# Reading a nanobody interface with a HEAT repeat protein

The starting design is a nanobody modelled against a largely helical surface of a HEAT repeat-containing protein from Bacillaceae, possibly a single domain of it.

Target sequence: MKYEEIENNNNDYFIEQINSKDKENVVKGLLGLALYGSGFEFIQDTLVKFSKNEDENIRGIAILGFGHIARLYGKIDKDVVIPIVQNGLKKTKAKLLKDNQPQP

Starting nanobody: EVKLVESGGGLVQPGGSLRLSCAASGRSISDEWVGWYRQTPGKQRDLVAGIFFKGKTRYGDSVKGRFTISRDNTKNTVYLQMNSLKPEDTAVYYCAAIGDSSETHVPRWYWGQGTQVTVSS

The predicted pose of the binder on its target:
């Protein structure tokens, strides 16, 4: 039976996925950490770091993760997270203007 | 790659002080997010102190005012000054950094092996 391992290893499992060389596993690990991990500050700090990555899928899942932890923990560091989300929206909007019609 | 080695742990009486050091090798950590986390058996690692986004320091609520994190980039070393220690500070303390992998250019957590701090009369 794995009672103690389940509680003790939730973050470790997701961190192993995050540390993978396979970007699909990185994305899965970030989402898993945001939804099922423990330690608000650790999770938020991890998401903040990944939210600045050049890969749009990694950046996008990190930003989605902020929404998940805000809902689950009832708080977010607004001074840190709001600028990140706003910058992500500007990058998406700039890409759309370059390629296609503007979106709101 | 980055290797992190902690030192400075030990046994100390309540009210005492310890200074932890985390020496990094393999790569400079001057631009990396760095911090100290601690873990008691059966629990996840909790933030103690860190130097993160734009150099902002962050402290766990239970250690604010008692612990101070610092970094000496010329020595590639991170320090944790722990004052007014309490029995509840007993834990394994891990040095951690998060920075880009040279292979993938995607962030990766790097951890030291940990150093035990025991606060007991």
């Amino acid at each position: 039976m794995k009672y103690e391992e389940i509680e003790n290893n939730n973050n470790d499992y997701f961190i192993e996925q995050i540390n993978s060389k396979d970007k699909e596993n990185v994305v899965k690990g970030l989402l898993g950490l945001a939804l099922y991990g423990s330690g608000f500050e650790f999770i938020q700090d991890t998401l903040v770091k990944f939210s600045k990555n050049e890969d749009e899928n990694i950046r996008g899942i990190a930003i989605l993760g902020f929404g998940h932890i805000a809902r689950l923990y009832g708080k977010i560091d607004k001074d840190v997270v709001i600028p990140i989300v706003q910058n992500g929206l500007k990058k998406t909007k700039a890409k759309l203007l370059k390629d296609n019609q503007p979106q709101p | 790659e980055v290797k992190l080695v902690e030192s400075g742990g030990g046994l100390v009486q309540p009210g005492g002080s310890l200074r932890l050091s985390c020496a990094a090798s393999g790569r400079s950590i001057s631009d990396e997010w760095v911090g100290w986390y601690r873990q008691t058996p059966g629990k996840q690692r909790d933030l103690v102190a860190g130097i993160f986004f734009k150099g902002k320091t962050r402290y766990g609520d239970s250690v604010k005012g008692r612990f101070t994190i610092s970094r000496d980039n010329t020595k590639n070393t991170v320090y944790l000054q722990m004052n007014s220690l309490k029995p509840e500070d007993t834990a394994v303390y891990y040095c951690a950094a998060i920075g880009d992998s040279s292979e993938t250019h995607v962030p990766r957590w790097y951890w030291g092996q940990g150093t035990q701090v025991t606060v007991s009369s």

Numbering runs sequentially along each chain, without an antibody scheme. The nanobody's CDR3 stretches across target N19, K21, F42, T46, K49 and F50. CDR1 and CDR2 meet the helix bearing target D45, V48 and K52, while framework residues lean on target E41 and F42.

All structures and effects on binding here are computational predictions, not measurements. Each mutant is compared with the parent sequence, the best design up to that point.

## 1. F52->Y

What does adding a hydroxyl through F52->Y in CDR2 do?

Prediction: The mutant ranks far lower. Binder F52 rests against target D45, but with tyrosine the complex has no reliable placement. The hydroxyl may be hard to accommodate in these surroundings, though no contact shows why.

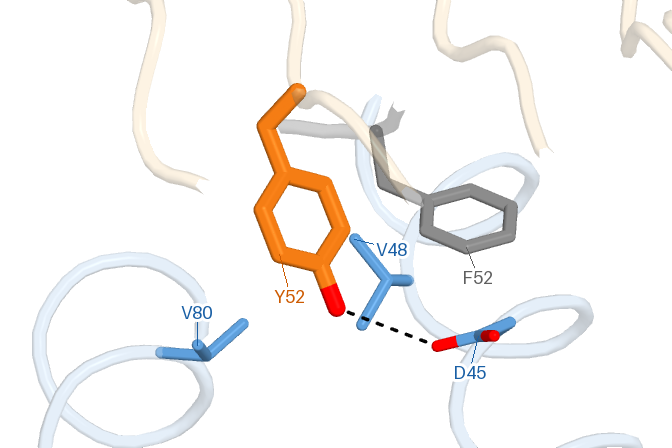
F52->Y beside target D45, V48 and V80, with the old side chain gray, the new one orange and target residues blue. These views use one predicted model apiece and draw its polar contacts as dashes; the text counts only contacts that most of the models share.

## 2. R108->Y and W109->L

How does CDR3 take R108->Y with W109->L?

Prediction: The pair is expected to hurt badly. Both original residues touch target N19, and binder W109 also lies against target F42 and hydrogen bonds to target T46. Leucine lacks tryptophan's broad ring and side-chain donor, but the mutant's position is uncertain and neither mutation is isolated.

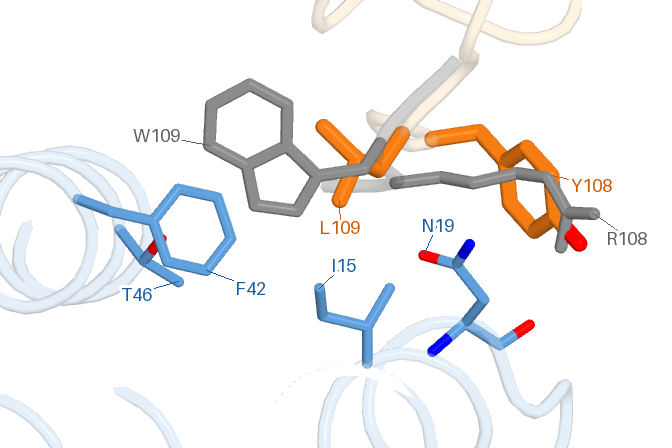
R108->Y and W109->L overlaid on the parent pose, near target N19, F42 and T46.

## 3. V106->L

Does one extra carbon matter when CDR3 receives V106->L?

Prediction: This mutant ranks higher and becomes the parent sequence. Valine touches target V26, F50 and I58, whereas leucine keeps only I58. The longer side chain may fit this nonpolar patch more comfortably, but the contacts alone do not explain the gain.

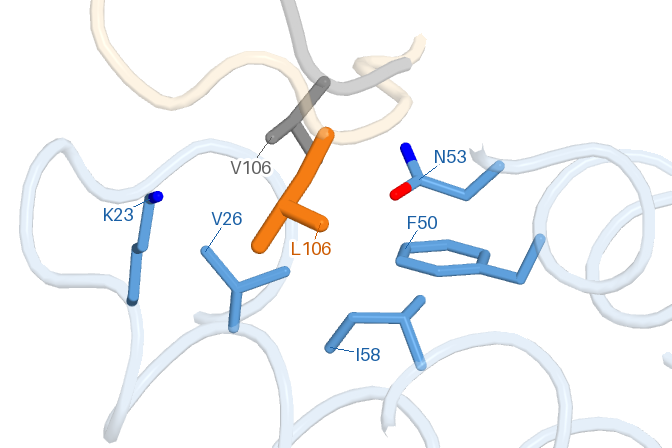
V106->L among target V26, F50 and I58.

## 4. W33->R and F52->N

What follows from W33->R in CDR1 together with F52->N in CDR2?

Prediction: The ranking is about level, and the parent sequence stays. Binder W33 covers target D45, V48 and K49; arginine instead forms a salt bridge with D45. Binder N52 gives up phenylalanine's contact with that aspartate. Elsewhere, binder D100 pairs with target K49 and binder W109 reaches target D45, so new interactions plausibly offset lost packing.

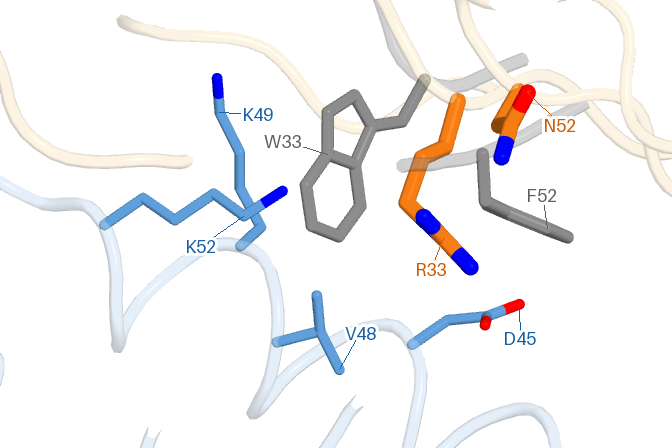
W33->R and F52->N facing target D45, V48 and K49.

## 5. T104->Y and R108->G

Where do the CDR3 mutations T104->Y and R108->G leave the design?

Prediction: It ranks much lower. In the parent sequence, T104 touches target K21, while R108 lies against target N19 and hydrogen bonds to its backbone. The mutant cannot be placed with confidence. Glycine may loosen the loop, or tyrosine may crowd it.

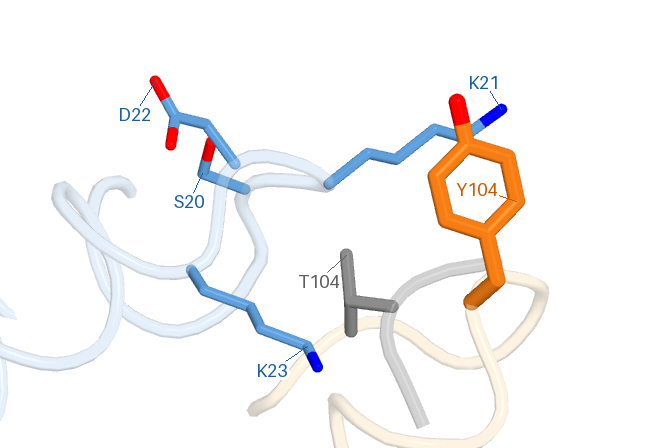
T104->Y near target S20, K21, D22 and K23.

## 6. W33->I and H105->T

How does W33->I in CDR1 fare alongside H105->T in CDR3?

Prediction: Together they are expected to help, and both carry forward. Isoleucine retains tryptophan's contact with target D45 but not V48 or K49. Threonine preserves a backbone hydrogen bond to target N53.

Binder D100 gains a salt bridge with target K49 and binder I98 meets target F50, although binder R108 loses its hydrogen bond to target N19. The D100 bridge appears in both mutants that replace W33, suggesting that removing the large ring frees the target lysine. Neither mutation can take sole credit.

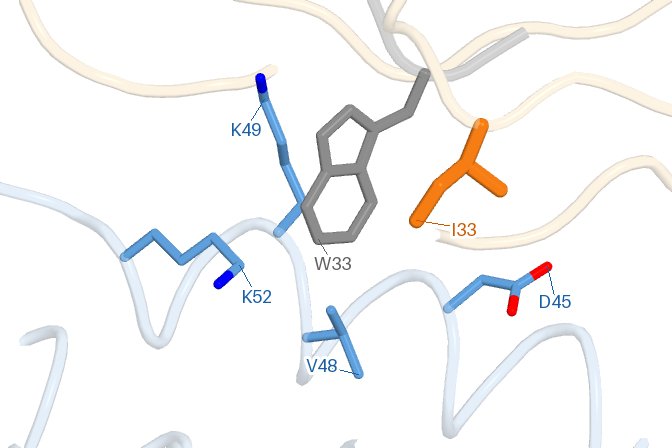
W33->I beside target D45, V48 and K49.

## 7. F52->Y and R58->Y

What happens with two tyrosines in CDR2, F52->Y and R58->Y?

Prediction: The mutant ranks lower. Binder F52 now nestles among target D45, V48, D77 and V80; tyrosine keeps V80 and hydrogen bonds to D77. Binder Y58 still touches target E41 but loses arginine's salt bridge to target D45. Removing a positive charge from this acidic region is a likely cost.

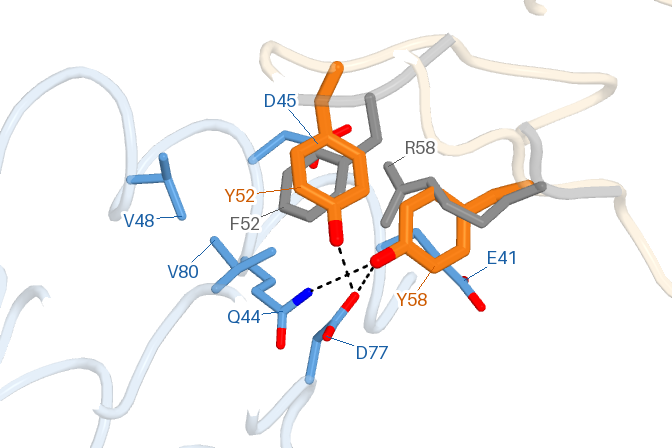
F52->Y and R58->Y with target E41, D45, D77 and V80.

## 8. W109->T

What is the effect of W109->T in CDR3?

Prediction: It ranks far lower. Tryptophan spans target F42 and D45, hydrogen bonds to target T46 and makes a backbone hydrogen bond to target N19. No dependable complex emerges with threonine, which is probably too small to cover this surface, as leucine may be in mutant 2.

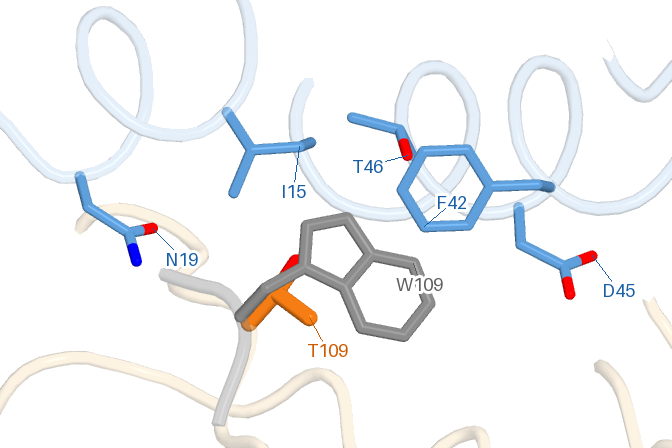
W109->T overlaid on the parent pose, near target N19, F42, D45 and T46.

## 9. R58->Y

How does the CDR2 mutation R58->Y behave alone?

Prediction: It is expected to hurt severely. Arginine lies along target E41 and pairs with target D45, and the model becomes uncertain without it. This supports a need for positive charge here. The drop is milder in mutant 7, so binder Y52 may partly compensate there.

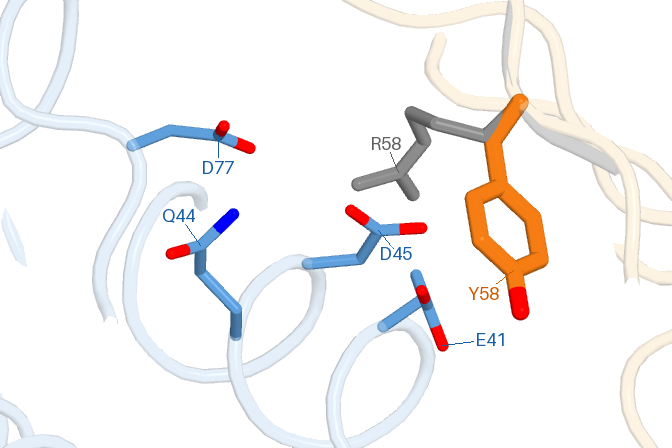
R58->Y overlaid on the parent pose, near target E41, D45 and D77.

## 10. F52->Y and P107->R

What if F52->Y in CDR2 accompanies P107->R in CDR3?

Prediction: The combination ranks much lower. Binder F52 sits between target D45, V48, D77 and V80, and binder P107 rests on target K49 and F50. Arginine might be repelled by that lysine, and losing proline might relax the loop. With no trustworthy geometry for the mutant, the blame remains unassigned.

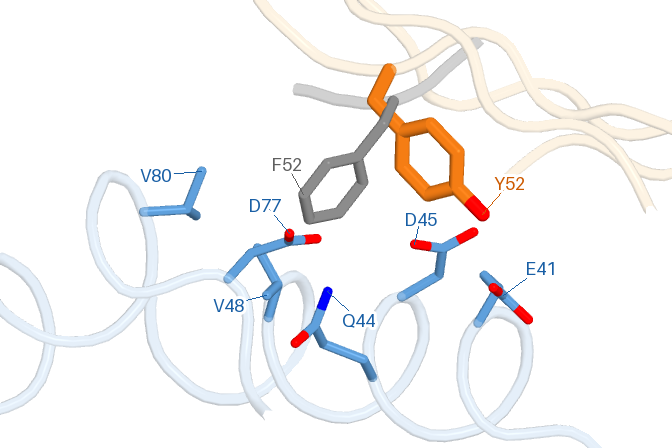
F52->Y overlaid on the parent pose, among target D45, V48, D77 and V80.

## 11. K56->R

Does K56->R in CDR2 make a difference?

Prediction: The ranking barely moves, so lysine stays. Binder K56 forms a salt bridge with target D77, and arginine reaches target D79 as well. Either positive side chain appears adequate.

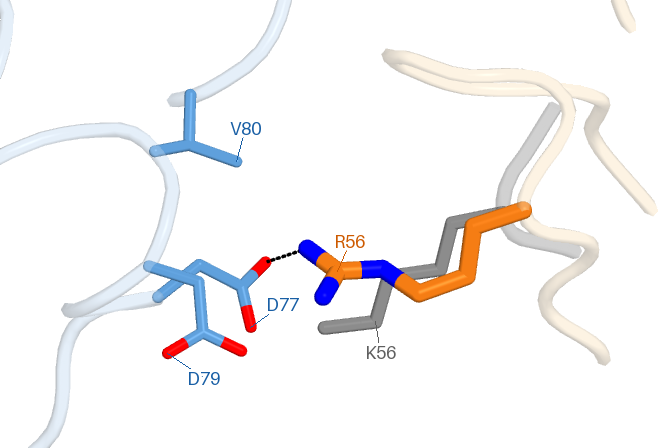
K56->R beside target D77, D79 and V80.

## 12. E32->D and G99->E

How does the design respond to E32->D in CDR1 and G99->E in CDR3?

Prediction: These are expected to hurt greatly. Binder E32 forms a salt bridge with target K49, which binder G99 only grazes. Although both replacements are acidic, the mutant finds no convincing orientation. Aspartate may fall short of the lysine, or position 99 may lack room for a side chain.

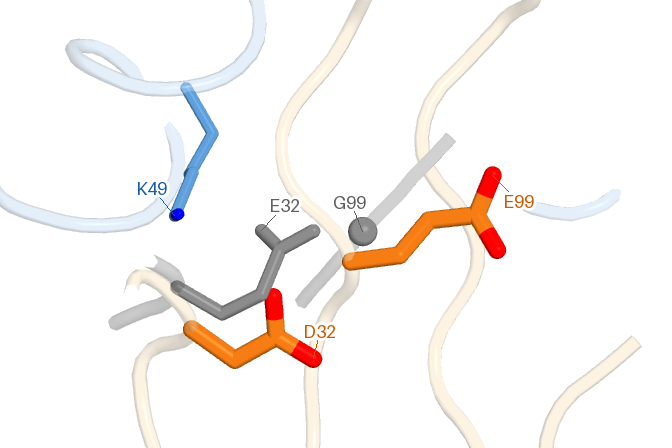
E32->D and G99->E around target K49.

## 13. L106->R

What does L106->R do in CDR3?

Prediction: The design ranks far lower. Leucine touches target I58, while arginine's contacts cannot be established. Valine and leucine both sit against nonpolar residues here, so a long, charged side chain probably suits the site poorly.

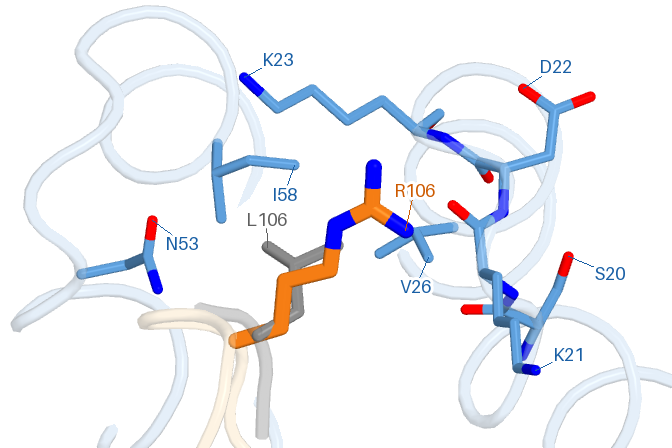
L106->R overlaid on the parent pose, near target K21, K23, V26 and I58.

## 14. E103->D

What comes of shortening a CDR3 side chain with E103->D?

Prediction: It ranks about the same and is not kept. Both acids form a salt bridge with target K21, suggesting that this contact tolerates a change in reach.

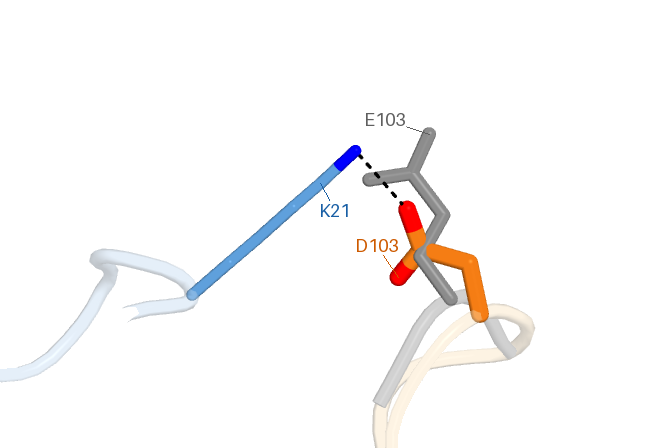
E103->D next to target K21.

## 15. P107->Y

Where does the CDR3 mutation P107->Y rank?

Prediction: Much lower than the parent sequence. Proline fits against target K49 and F50, and tyrosine leaves the docking unresolved. As with arginine in mutant 10, a large side chain may be a poor substitute for a compact ring that constrains the backbone.

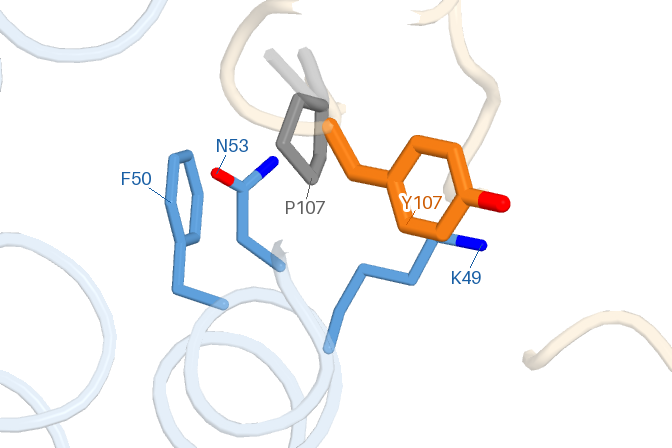
P107->Y overlaid on the parent pose, beside target K49, F50 and N53.

## 16. I98->W and P107->M

How do I98->W and P107->M act together in CDR3?

Prediction: They are expected to hurt substantially. Binder I98 and P107 share target K49 and F50, with the isoleucine also touching target T46. The mutant's arrangement is too uncertain to read. Proline's loss could suffice to explain the drop, though tryptophan may add crowding.

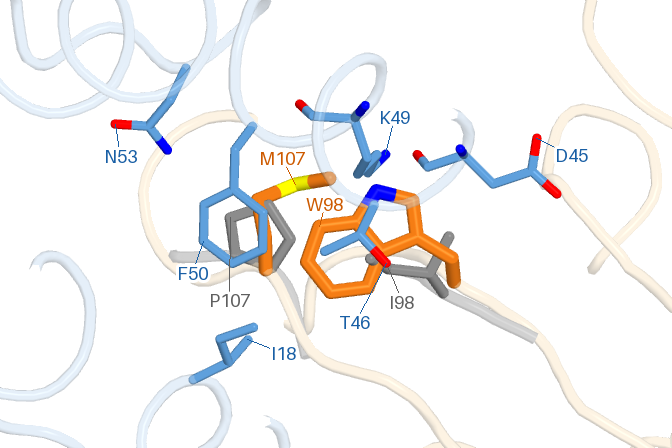
I98->W and P107->M overlaid on the parent pose, near target T46, K49 and F50.

## 17. F52->Y and F53->E

What results from the neighbouring CDR2 mutations F52->Y and F53->E?

Prediction: The pair ranks higher and enters the parent sequence. Binder E53 trades phenylalanine's packing against target K52 and V80 for a salt bridge with that lysine. Binder Y52 keeps target V80, leaves target V48 and D77, and hydrogen bonds to target Q44 and D45.

Binder K56 adds a bridge to target D79. Meanwhile, binder E32, I98 and L106 lose their respective contacts with target K49, F50 and I58. Since F52->Y ranks lower in every earlier setting, its value seems to depend on its neighbours; glutamate may let the loop position the hydroxyl favourably.

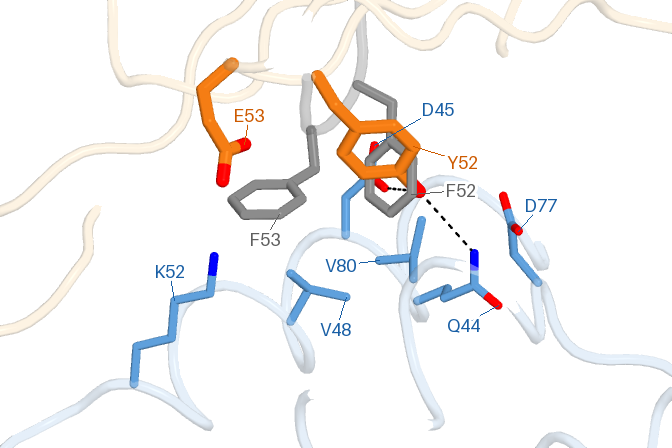
F52->Y and F53->E with target Q44, D45, K52 and V80.

## 18. R58->N and G99->W

How does R58->N in CDR2 combine with G99->W in CDR3?

Prediction: The mutant ranks far lower. Asparagine loses the salt bridge to target D45 and merely brushes target E41. Tryptophan finds no stable partner where glycine grazes target K49. Binder Y52 gains packing against target D45 but loses its hydrogen bond to target Q44. The missing charge is a plausible cause, consistent with mutant 9, though the added bulk may contribute.

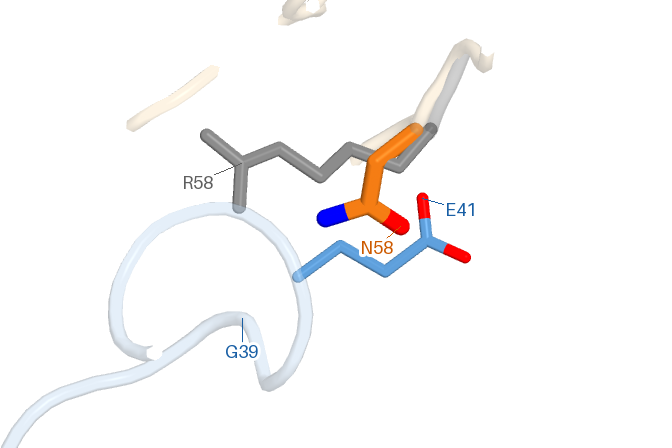
R58->N near target G39 and E41, with the parent overlaid on the mutant's pose.

## What this target wants from a binder

The best design carries W33->I, F52->Y, F53->E, H105->T and V106->L. It ranks far higher than the start, with a confidently predicted interface.

Final nanobody: EVKLVESGGGLVQPGGSLRLSCAASGRSISDEIVGWYRQTPGKQRDLVAGIYEKGKTRYGDSVKGRFTISRDNTKNTVYLQMNSLKPEDTAVYYCAAIGDSSETTLPRWYWGQGTQVTVSS

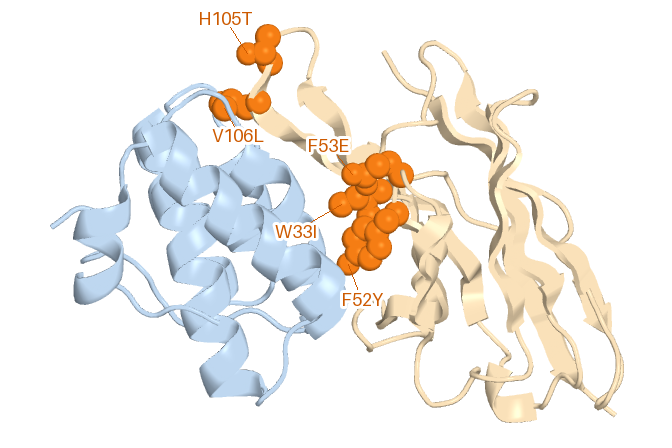
The whole final complex, with the target pale blue, the binder pale orange and side chains that differ from the start as orange spheres.

The predictions favour a packed centre surrounded by complementary charges. In CDR3, that means broad W109 over target F42 and T46, compact P107 against target K49 and F50, and aliphatic I98 alongside. Leucine is the preferred residue tried at binder position 106, although its contact does not persist in the final model.

Around this centre, the models place positive side chains at binder positions 58 and 56, facing target D45, D77 and D79, and acids at binder positions 53 and 100, facing target K52 and K49. Binder I33 with T105, and Y52 with E53, are favoured as pairs. Swaps that preserve charge at binder positions 56 and 103 make little predicted difference.

In the binder, the predictions argue against shrinking W109, replacing P107 with larger residues, neutralising R58 or putting arginine at 106. Replacing G99 or R108 also looks risky, though that evidence comes only from double mutants.